The target, CarD, a subunit of the caffeyl-CoA reductase-Etf complex: MEIVVCVKVVPKVEQVRLDPITKTVDRTSAENELNDADKNAVEAALQLKDRYGSRVTVLSMGPLFFEPLLKLCVAMGADDAILLSDKAFAGADTYATSYVLAQAIKRLRPDIILCGESTSDSGTAQVPPQIAEWLGYPNISYVSHISIEDRVVVAKRTVKGGYEVVKVPLPVVMSVELGSNTPRFPDFKRKRWAEREFKITIWTANDLELDLNLTGKTGSKTEVIELHPIAPPQRLRKFLEGSEEEKARAIIKIIRESKG

The starting minibinder, 79 residues long: DEDLREVENSDAEILPFIASPPDDPDRPARISLLMYRDEDGRVHANNYGDDDDAAPSGEYTGRVRFQGQEYEVKVRITH

This is the structural model for those sequences.
């Protein structure tokens, strides 16, 4: 049985602050992490692997610096990771993102597609049903528990006022409810192996059957229309030019010389 | 080929972007940007798939720091 888990890398939300004077986002700690609900989806897939011997492939779309976070999913126990990375994918909204993900899923031909399910009505919540629509698969949302009986999924899903149990034939798209499980920590030995030895697969637009008019910023409802550099204070501007090492040495020299 | 992909994506970051309409600074929208530097050294910024469905249609302006340089960024949200 083949399981694909779609995951997204996001900035850590709790580290985002707006400076009330400058209106600038605090710039010092924008580390990136796996989306919280997507961690629940990875864990759900690994529980199916533990119980049924399923093979788990993690799938994401983004730049190459996502690689360490996808290797973390392999460290948790995923069998493989695929990163969809191409300039053609840049600026994608949920519709363009779901299209590229769906085309990659068509190539993989899994039995189960798992995504994270947020608790909000944000645009990110539209990706799982849009993937299902592109594939012509059934979609089950807010799933808290999954079991498999032959070629049928038995899914428990949260609904207003309680839960319901749904039986759906494979293949199926399911979104895993945020907080429905506790994502495991990776085994230390496996984490080291994944970081040092494992090689993720990278697919570009040329690896997929794409209509490029459906990718990237072309369909986006949110568009960057202007980008302008802001000059730093004039006295620091002269000393902060050059390589990062040159900038660091210049700052240290200024501190040592100024005494104030 | 592989080297080219490494260069292009090694200069990319996903950054939080908080912006407000010019006529309503108390109505912020949160958007994630994918920012990168191309092979000519030019900086680009694109939406990174996070929509703010609660934000009204309009133009939003904010500031972000990328690779030590501060930028003013304007986005258009259309519903």
């Amino acid at each position: 049985m083949e399981i694909v888990v779609c995951v997204k890398v996001v900035p850590k939300v709790e580290q985002v602050r707006l400076d009330p004077i400058t209106k600038t986002v605090d710039r010092t700690s924008a580390e990136n992490e796996l989306n919280d609900a997507d961690k629940n989806a990875v864990e759900a897939a690994l529980q199916l692997k533990d119980r049924y011997g399923s093979r788990v492939t993690v799938l994401s779309m983004g730049p190459l610096f996502f690689e360490p976070l996808l290797k973390l999913c392999v460290a948790m126990g995923a069998d493989d990771a695929i990163l969809l990375s191409d300039k053609a994918f840049a600026g994608a909204d949920t519709y363009a993102t779901s299209y590229v993900l769906a085309q990659a899923i068509k190539r993989l031909r899994p039995d189960i597609i798992l995504c994270g399910e947020s608790t909000s009505d944000s645009g990110t919540a539209q990706v799982p049903p849009q993937i299902a629509e592109w594939l012509g698969y059934p979609n089950i949302s807010y799933v808290s528990h999954i079991s498999i009986e032959d070629r049928v999924v038995v899914a428990k899903r949260t609904v207003k006022g309680g839960y319901e149990v749904v039986k759906v034939p494979l293949p199926v798209v399911m979104s895993v409810e945020l907080g429905s499980n506790t994502p495991r920590f990776p085994d230390f030995k496996r984490k080291r192996w994944a970081e040092r030895e494992f090689k993720i697969t990278i697919w570009t637009a040329n690896d997929l059957e794409l209509d490029l008019n459906l990718t990237g910023k072309t369909g986006s409802k949110t568009e960057v229309i202007e980008l302008h550099p802001i000059a730093p204070p004039q006295r620091l501007r002269k000393f902060l030019e050059g390589s990062e090492e040159e900038k660091a040495r210049a700052i240290i020299k200024i501190i040592r010389e100024s005494k104030g | 080929d592989e080297d080219l992909r490494e260069v292009e994506n090694s200069d990319a970051e996903i950054l939080p972007f908080i912006a407000s309409p010019p006529d309503d600074p108390d109505r912020p929208a949160r958007i994630s940007l994918l920012m990168y530097r191309d092979e000519d050294g030019r900086v680009h910024a694109n939406n990174y798939g996070d929509d703010d469905d609660a934000a009204p249609s309009g133009e939003y302006t904010g500031r972000v720091r990328f690779q030590g340089q501060e930028y003013e960024v304007k986005v258009r949200i259309t519903h």

The binder's last strand pairs with target residues 221 to 230. Its first strand lies against a hydrophobic patch around target Pro11, Phe65 and Phe66, and a central loop approaches target Lys8 and Ala92. Nothing here is measured: structures and effects alike are computed predictions. Each mutant is compared with the baseline, the best design so far.

Q: Binder Arg5 only grazes target Leu64, and Ser32 has no steady partner. Are phenylalanine in place of Arg5 and threonine in place of Ser32 tolerated without loss of predicted affinity?

A: Yes, it even improves, and both are kept. Phe5 rests against target Pro63, Asp86 and Ala90, and its backbone hydrogen-bonds with Leu64. Thr32 still lacks a partner, so burial of the ring is the likelier cause, though neither mutation is tested alone.

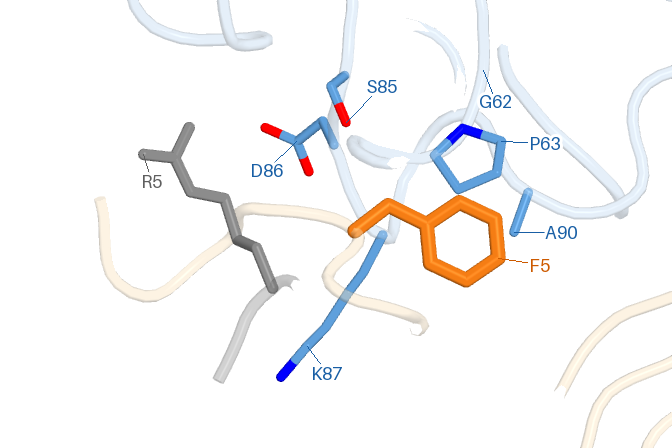
Phenylalanine in place of Arg5 near target Pro63, Asp86 and Ala90, with the old side chain gray, the new one orange and target residues blue. Here and below, any dashes link polar atoms that lie close in one sampled model; only those that persist from model to model count as bonds in the text.

Q: Binder Glu13 brushes target Arg27, while Lys74 pairs with Ile225 and Glu226 and forms a salt bridge to the latter. With glutamine in place of Glu13 and tyrosine in place of Lys74, is predicted binding worse?

A: Yes, much worse. Gln13 stays peripheral. Tyr74 keeps the backbone pairing and reaches target His228, but cannot make the salt bridge, which may matter more than the added surface.

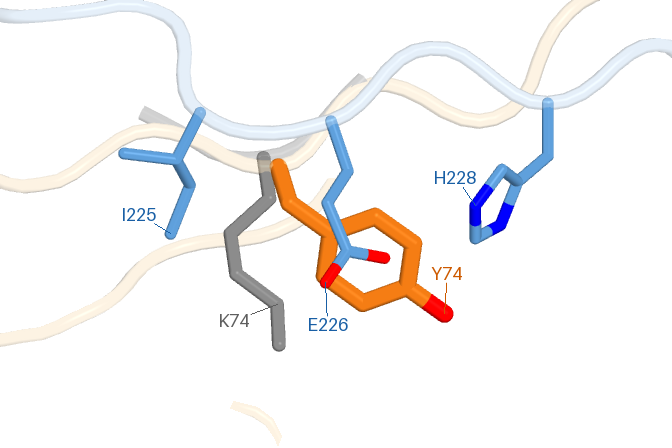
Tyrosine in place of Lys74, beside target Ile225, Glu226 and His228.

Q: Binder Asn46 touches target Gly91, and Asn47 lies against Ala92, Asp93 and Thr222, hydrogen-bonding to the Thr222 backbone. What are glutamate in place of Asn46 and valine in place of Asn47 likely to do to binding?

A: Likely enhance it, and both join the baseline. Glu46 adds contact with target Ala90 and a hydrogen bond to the Gly91 backbone. Val47 fits against Asp93, Thr222 and Glu223, and its branched shape suits a strand. Either could be responsible.

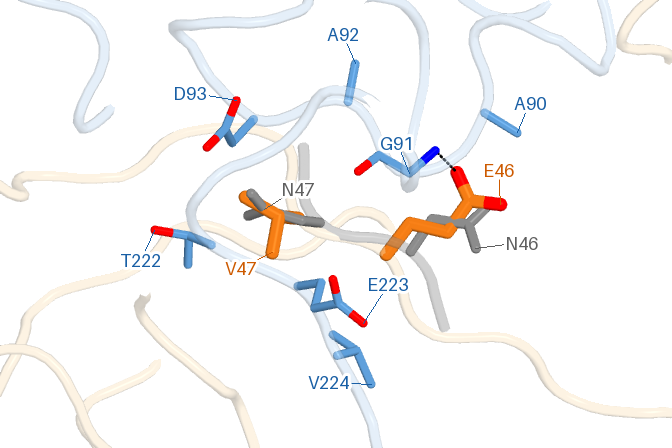
Glutamate in place of Asn46 and valine in place of Asn47, near target Ala90, Gly91, Asp93 and Thr222.

Q: Binder Glu46 now bonds to target Gly91, and Val73 sits against Val224. Is a mutant with histidine in place of Glu46 and tyrosine in place of Val73 expected to keep, gain or lose binding?

A: It is expected to lose a great deal. His46 gives up the hydrogen bond and the Ala90 contact. Tyr73 leaves target Val224 and only skims Glu226 and Leu227, perhaps because the ring cannot fit where valine does.

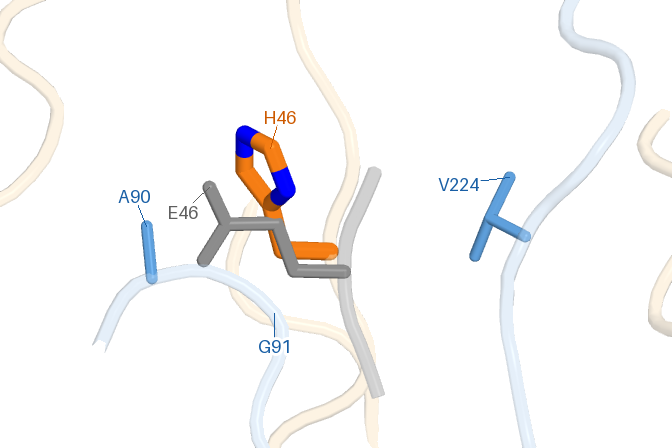
Histidine in place of Glu46, with target Ala90, Gly91 and Val224.

Q: Binder Ile14 contacts target Val9, Pro11 and Phe66, and Glu70 pairs with Ile230. Could phenylalanine in place of Ile14 and isoleucine in place of Glu70 cost the binder some grip?

A: No, the predicted grip stays about as before, and the baseline stands. Phe14 trades target Val9 for Asn32 and Phe65, while Ile70 adds Thr22 and Thr24. Both positions may accept these side chains, or their effects may cancel.

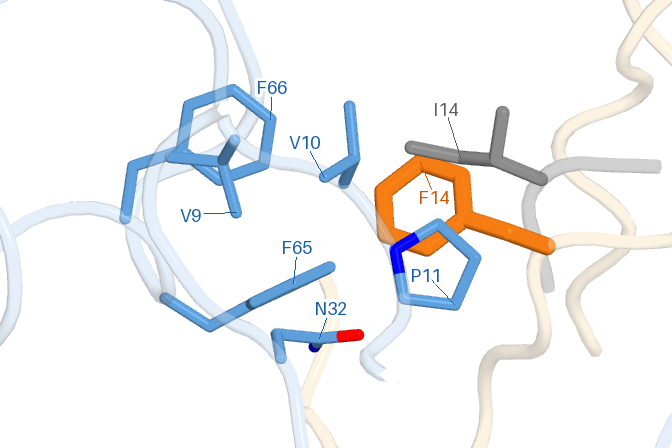
Phenylalanine in place of Ile14, among target Pro11, Asn32, Phe65 and Phe66.

Q: Binder Asp3 makes a backbone bond with target Lys87, Leu4 touches Leu64, and Leu34 covers Pro63 and Phe65. Hypothetically, would serine in place of Asp3, valine in place of Leu4 and phenylalanine in place of Leu34 make binding worse or better?

A: Better, the prediction says, and all three carry forward. Ser3 hydrogen-bonds to target Asp86, an acid that aspartate would tend to repel. Val4 and Phe34 keep their predecessors' partners. The serine offers the clearest explanation, but the credit cannot be divided.

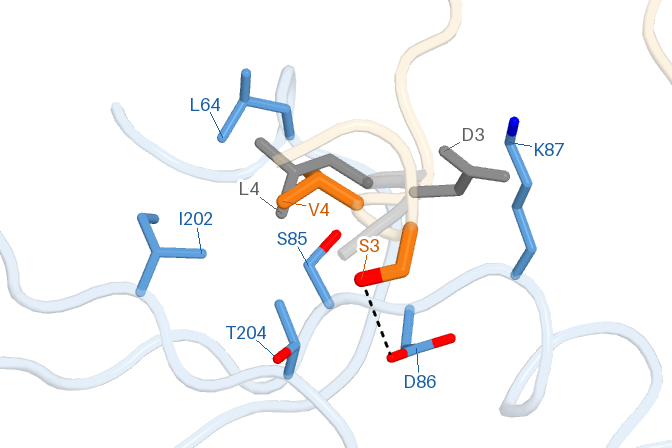
Serine in place of Asp3 and valine in place of Leu4, near target Leu64, Asp86 and Lys87.

Q: Binder Asp52 scarcely reaches target Ser120, and Val75 lies on Glu223 and Val224. Are threonine in place of Asp52 and threonine in place of Val75 tolerated?

A: Yes, with predicted affinity essentially unchanged, so neither is adopted. Thr52 gains a hydrogen bond to target Thr222. Thr75, shaped much like valine, keeps the same neighbors. A hydrogen bond may add little when water can supply one too.

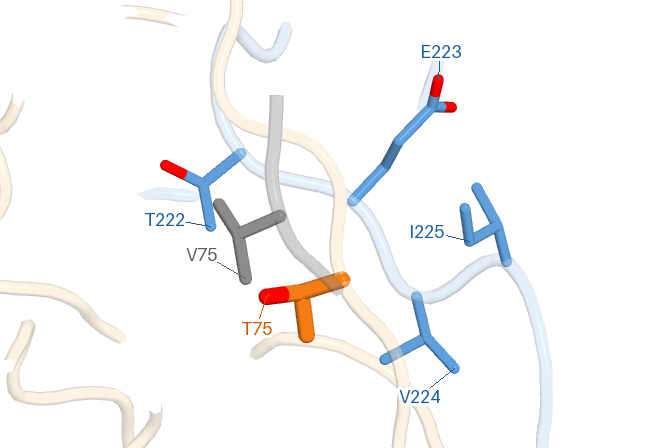
Threonine in place of Val75, beside target Glu223 and Val224.

Q: Binder Glu70 pairs with target Ile230, and Val73 touches Val224. With methionine in place of Glu70 and phenylalanine in place of Val73, is the mutant predicted to bind worse than the baseline?

A: Yes, it is worse. Met70 extends to target Thr24, Pro232 and Pro233, but Phe73 abandons Val224, as tyrosine did. That repetition casts suspicion on the ring at 73.

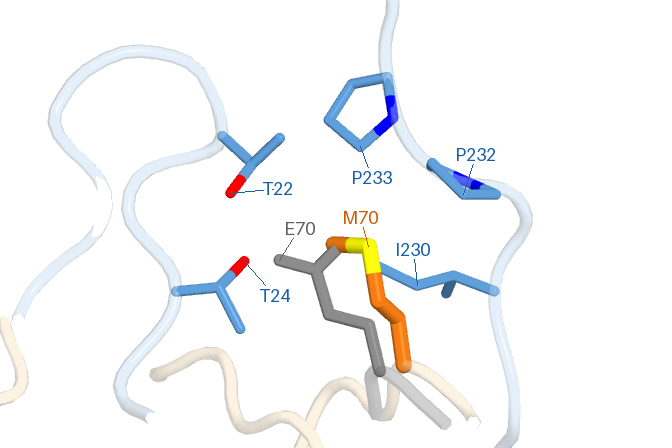
Methionine in place of Glu70, near target Thr24, Ile230, Pro232 and Pro233.

Q: Binder Asp51 hovers at the edge of target residues 120 to 123, and Val73 rests on Val224. What are asparagine in place of Asp51 and phenylalanine in place of Val73 likely to do to binding?

A: Likely diminish it sharply. Asn51 gains a backbone bond with target Ala125, but binder Asp50 loses its hydrogen bonds to Thr94, and Phe73 again misses Val224. Every mutant with a ring at 73 has declined, which suggests poor fit, although each carries a second mutation.

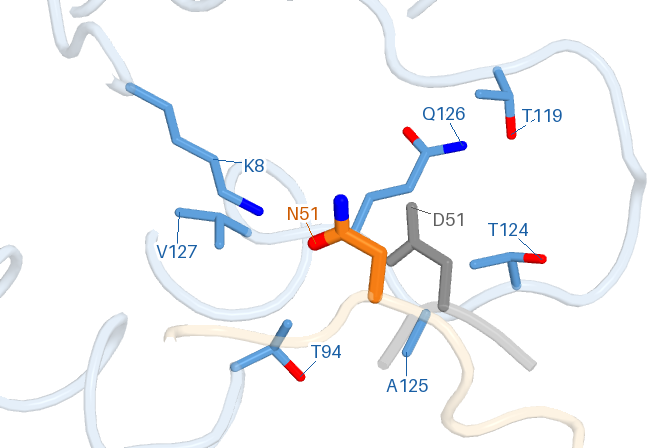
Asparagine in place of Asp51, near target Thr94, Thr124 and Ala125.

Q: Binder Ser3 bonds to target Asp86 and Lys87, Val47 contacts Asp93, Thr222 and Glu223, and Glu70 pairs with Ile230. Should we expect tyrosine in place of Ser3, leucine in place of Val47 and valine in place of Glu70 to keep, gain or lose binding?

A: Expect a large loss, with the binder shifting on the target. Tyr3 holds no steady contact, and Leu47 loses target Glu223. Val70 makes the same contacts as the apparently tolerated isoleucine, so positions 3 and 47 are the likelier culprits.

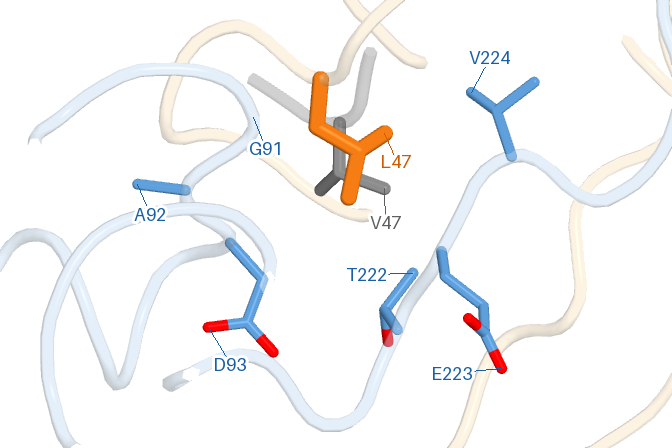
Leucine in place of Val47, near target Asp93, Thr222 and Glu223.

Q: Binder Val4 leans on target Leu64, and Ala12 on Phe65. Could threonine in place of Val4 and aspartate in place of Ala12 weaken the grip?

A: Yes, the modelled grip loosens greatly. Thr4 lets go of target Leu64, and binder Phe5 loses Pro63, Asp86 and Ala90. Asp12 still meets Phe65, now setting a charge against a ring. Both mutations bring polar groups to a hydrophobic patch, plausibly dislodging the binder's N-terminus.

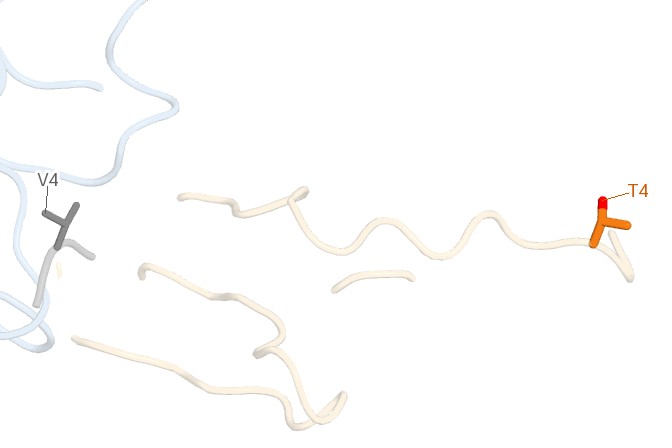
Threonine in place of Val4, with no target residue close enough to be drawn.

Q: Binder Ile31 is just within reach of target Thr222, and Phe34 covers Pro63 and Phe65. Would glutamate in place of Ile31 and tyrosine in place of Phe34 make predicted binding worse or better?

A: Far worse. The mutant cannot be placed reliably on the target, so there are no contacts to explain it. Glutamate might disturb the binder's fold, or the tyrosine hydroxyl might suit the hydrophobic patch poorly.

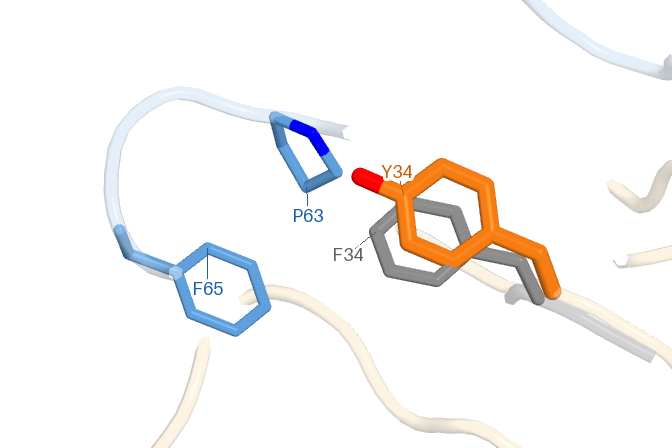
Tyrosine in place of Phe34, laid onto the baseline's pose beside target Pro63 and Phe65.

Q: Binder Glu46 bonds to target Gly91, Tyr71 lies along residues 227 to 229, and Lys74 forms a salt bridge with Glu226. Are lysine in place of Glu46, phenylalanine in place of Tyr71 and leucine in place of Lys74 tolerated?

A: No, predicted affinity falls steeply, and the complex has no trustworthy arrangement. The cause is uncertain, but Glu46 and Lys74 were each also replaced in an earlier mutant that fared badly.

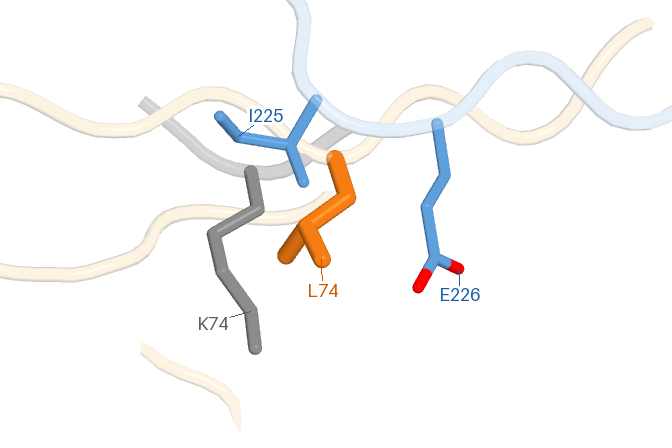
Leucine in place of Lys74, with target Ile225 and Glu226.

Q: Binder Asp50 hydrogen-bonds to target Thr94 and touches Thr222, but sits near the like-charged Asp93. Asp52 grazes Ser120. With tyrosine in place of Asp50 and asparagine in place of Asp52, is predicted binding worse?

A: Yes, it is worse. Tyr50 lies against target Asp93, Thr94 and Thr222 without the hydrogen bonds, and Asn52 only brushes Gln126. The repulsion is gone, but the ring may be too bulky for this loop.

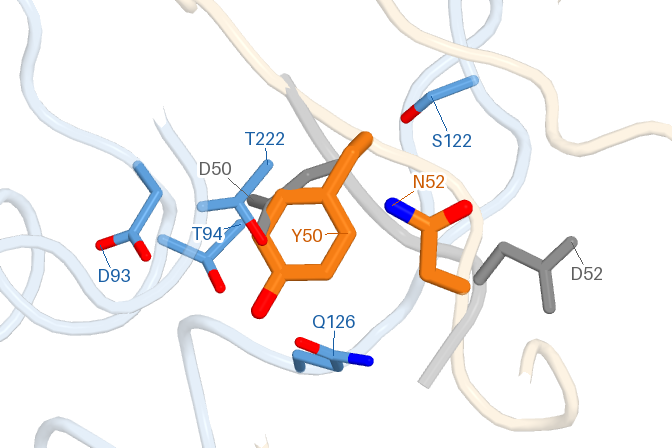
Tyrosine in place of Asp50 and asparagine in place of Asp52, near target Asp93, Thr94, Gln126 and Thr222.

Q: Binder Asn9 touches target Phe65, and Asp50 bonds to Thr94 beside Asp93. What are glutamate in place of Asn9 and serine in place of Asp50 likely to do to binding?

A: Likely enhance it, and both are kept. Glu9 stays on target Phe65. Ser50 makes only light contacts, while binder Gly49 gains backbone bonds to target Lys8 and Ala92. Serine, like tyrosine, removes the charge, but its small size may let the loop settle. Glu9 could also contribute.

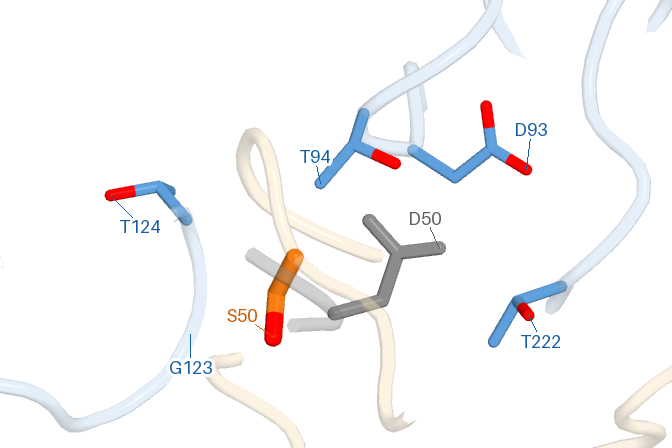
Serine in place of Asp50, near target Asp93, Thr94, Gly123 and Thr222.

That mutant is the best overall, predicted to bind far better than the starting design: DESVFEVEESDAEILPFIASPPDDPDRPARITLFMYRDEDGRVHAEVYGSDDDAAPSGEYTGRVRFQGQEYEVKVRITH

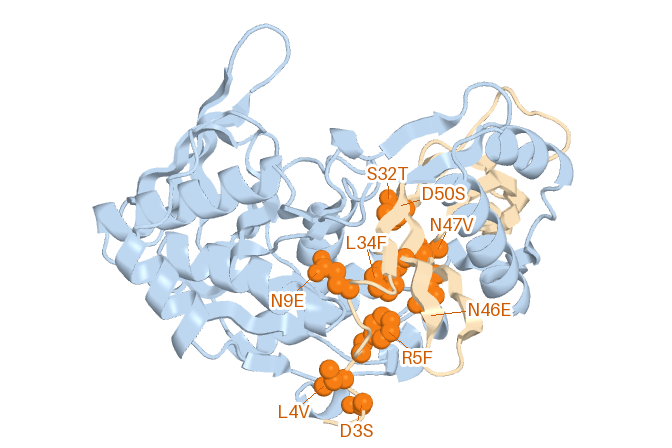
The final complex, with the target pale blue, the binder pale orange and side chains that differ from the start as orange spheres.

The predictions favor a binder whose residues 70 to 78 pair along the target's strand, with a compact valine at 73 against target Val224 and lysine at 74 opposite Glu226. Around target residues 63 to 66, they favor nonpolar binder side chains: Val4, Phe5, Ala12, Ile14 and Phe34. Small, uncharged serines at binder positions 3 and 50 suit the neighborhoods of target Asp86 and Asp93, while binder Glu46 and Val47 hold the surface around target Gly91 and Thr222.

They disfavor rings at binder positions 3, 50 and 73, added polarity at 4, 12 and 34, and replacement of Glu46 or Lys74. Because mutations always come in groups, each preference is an inference.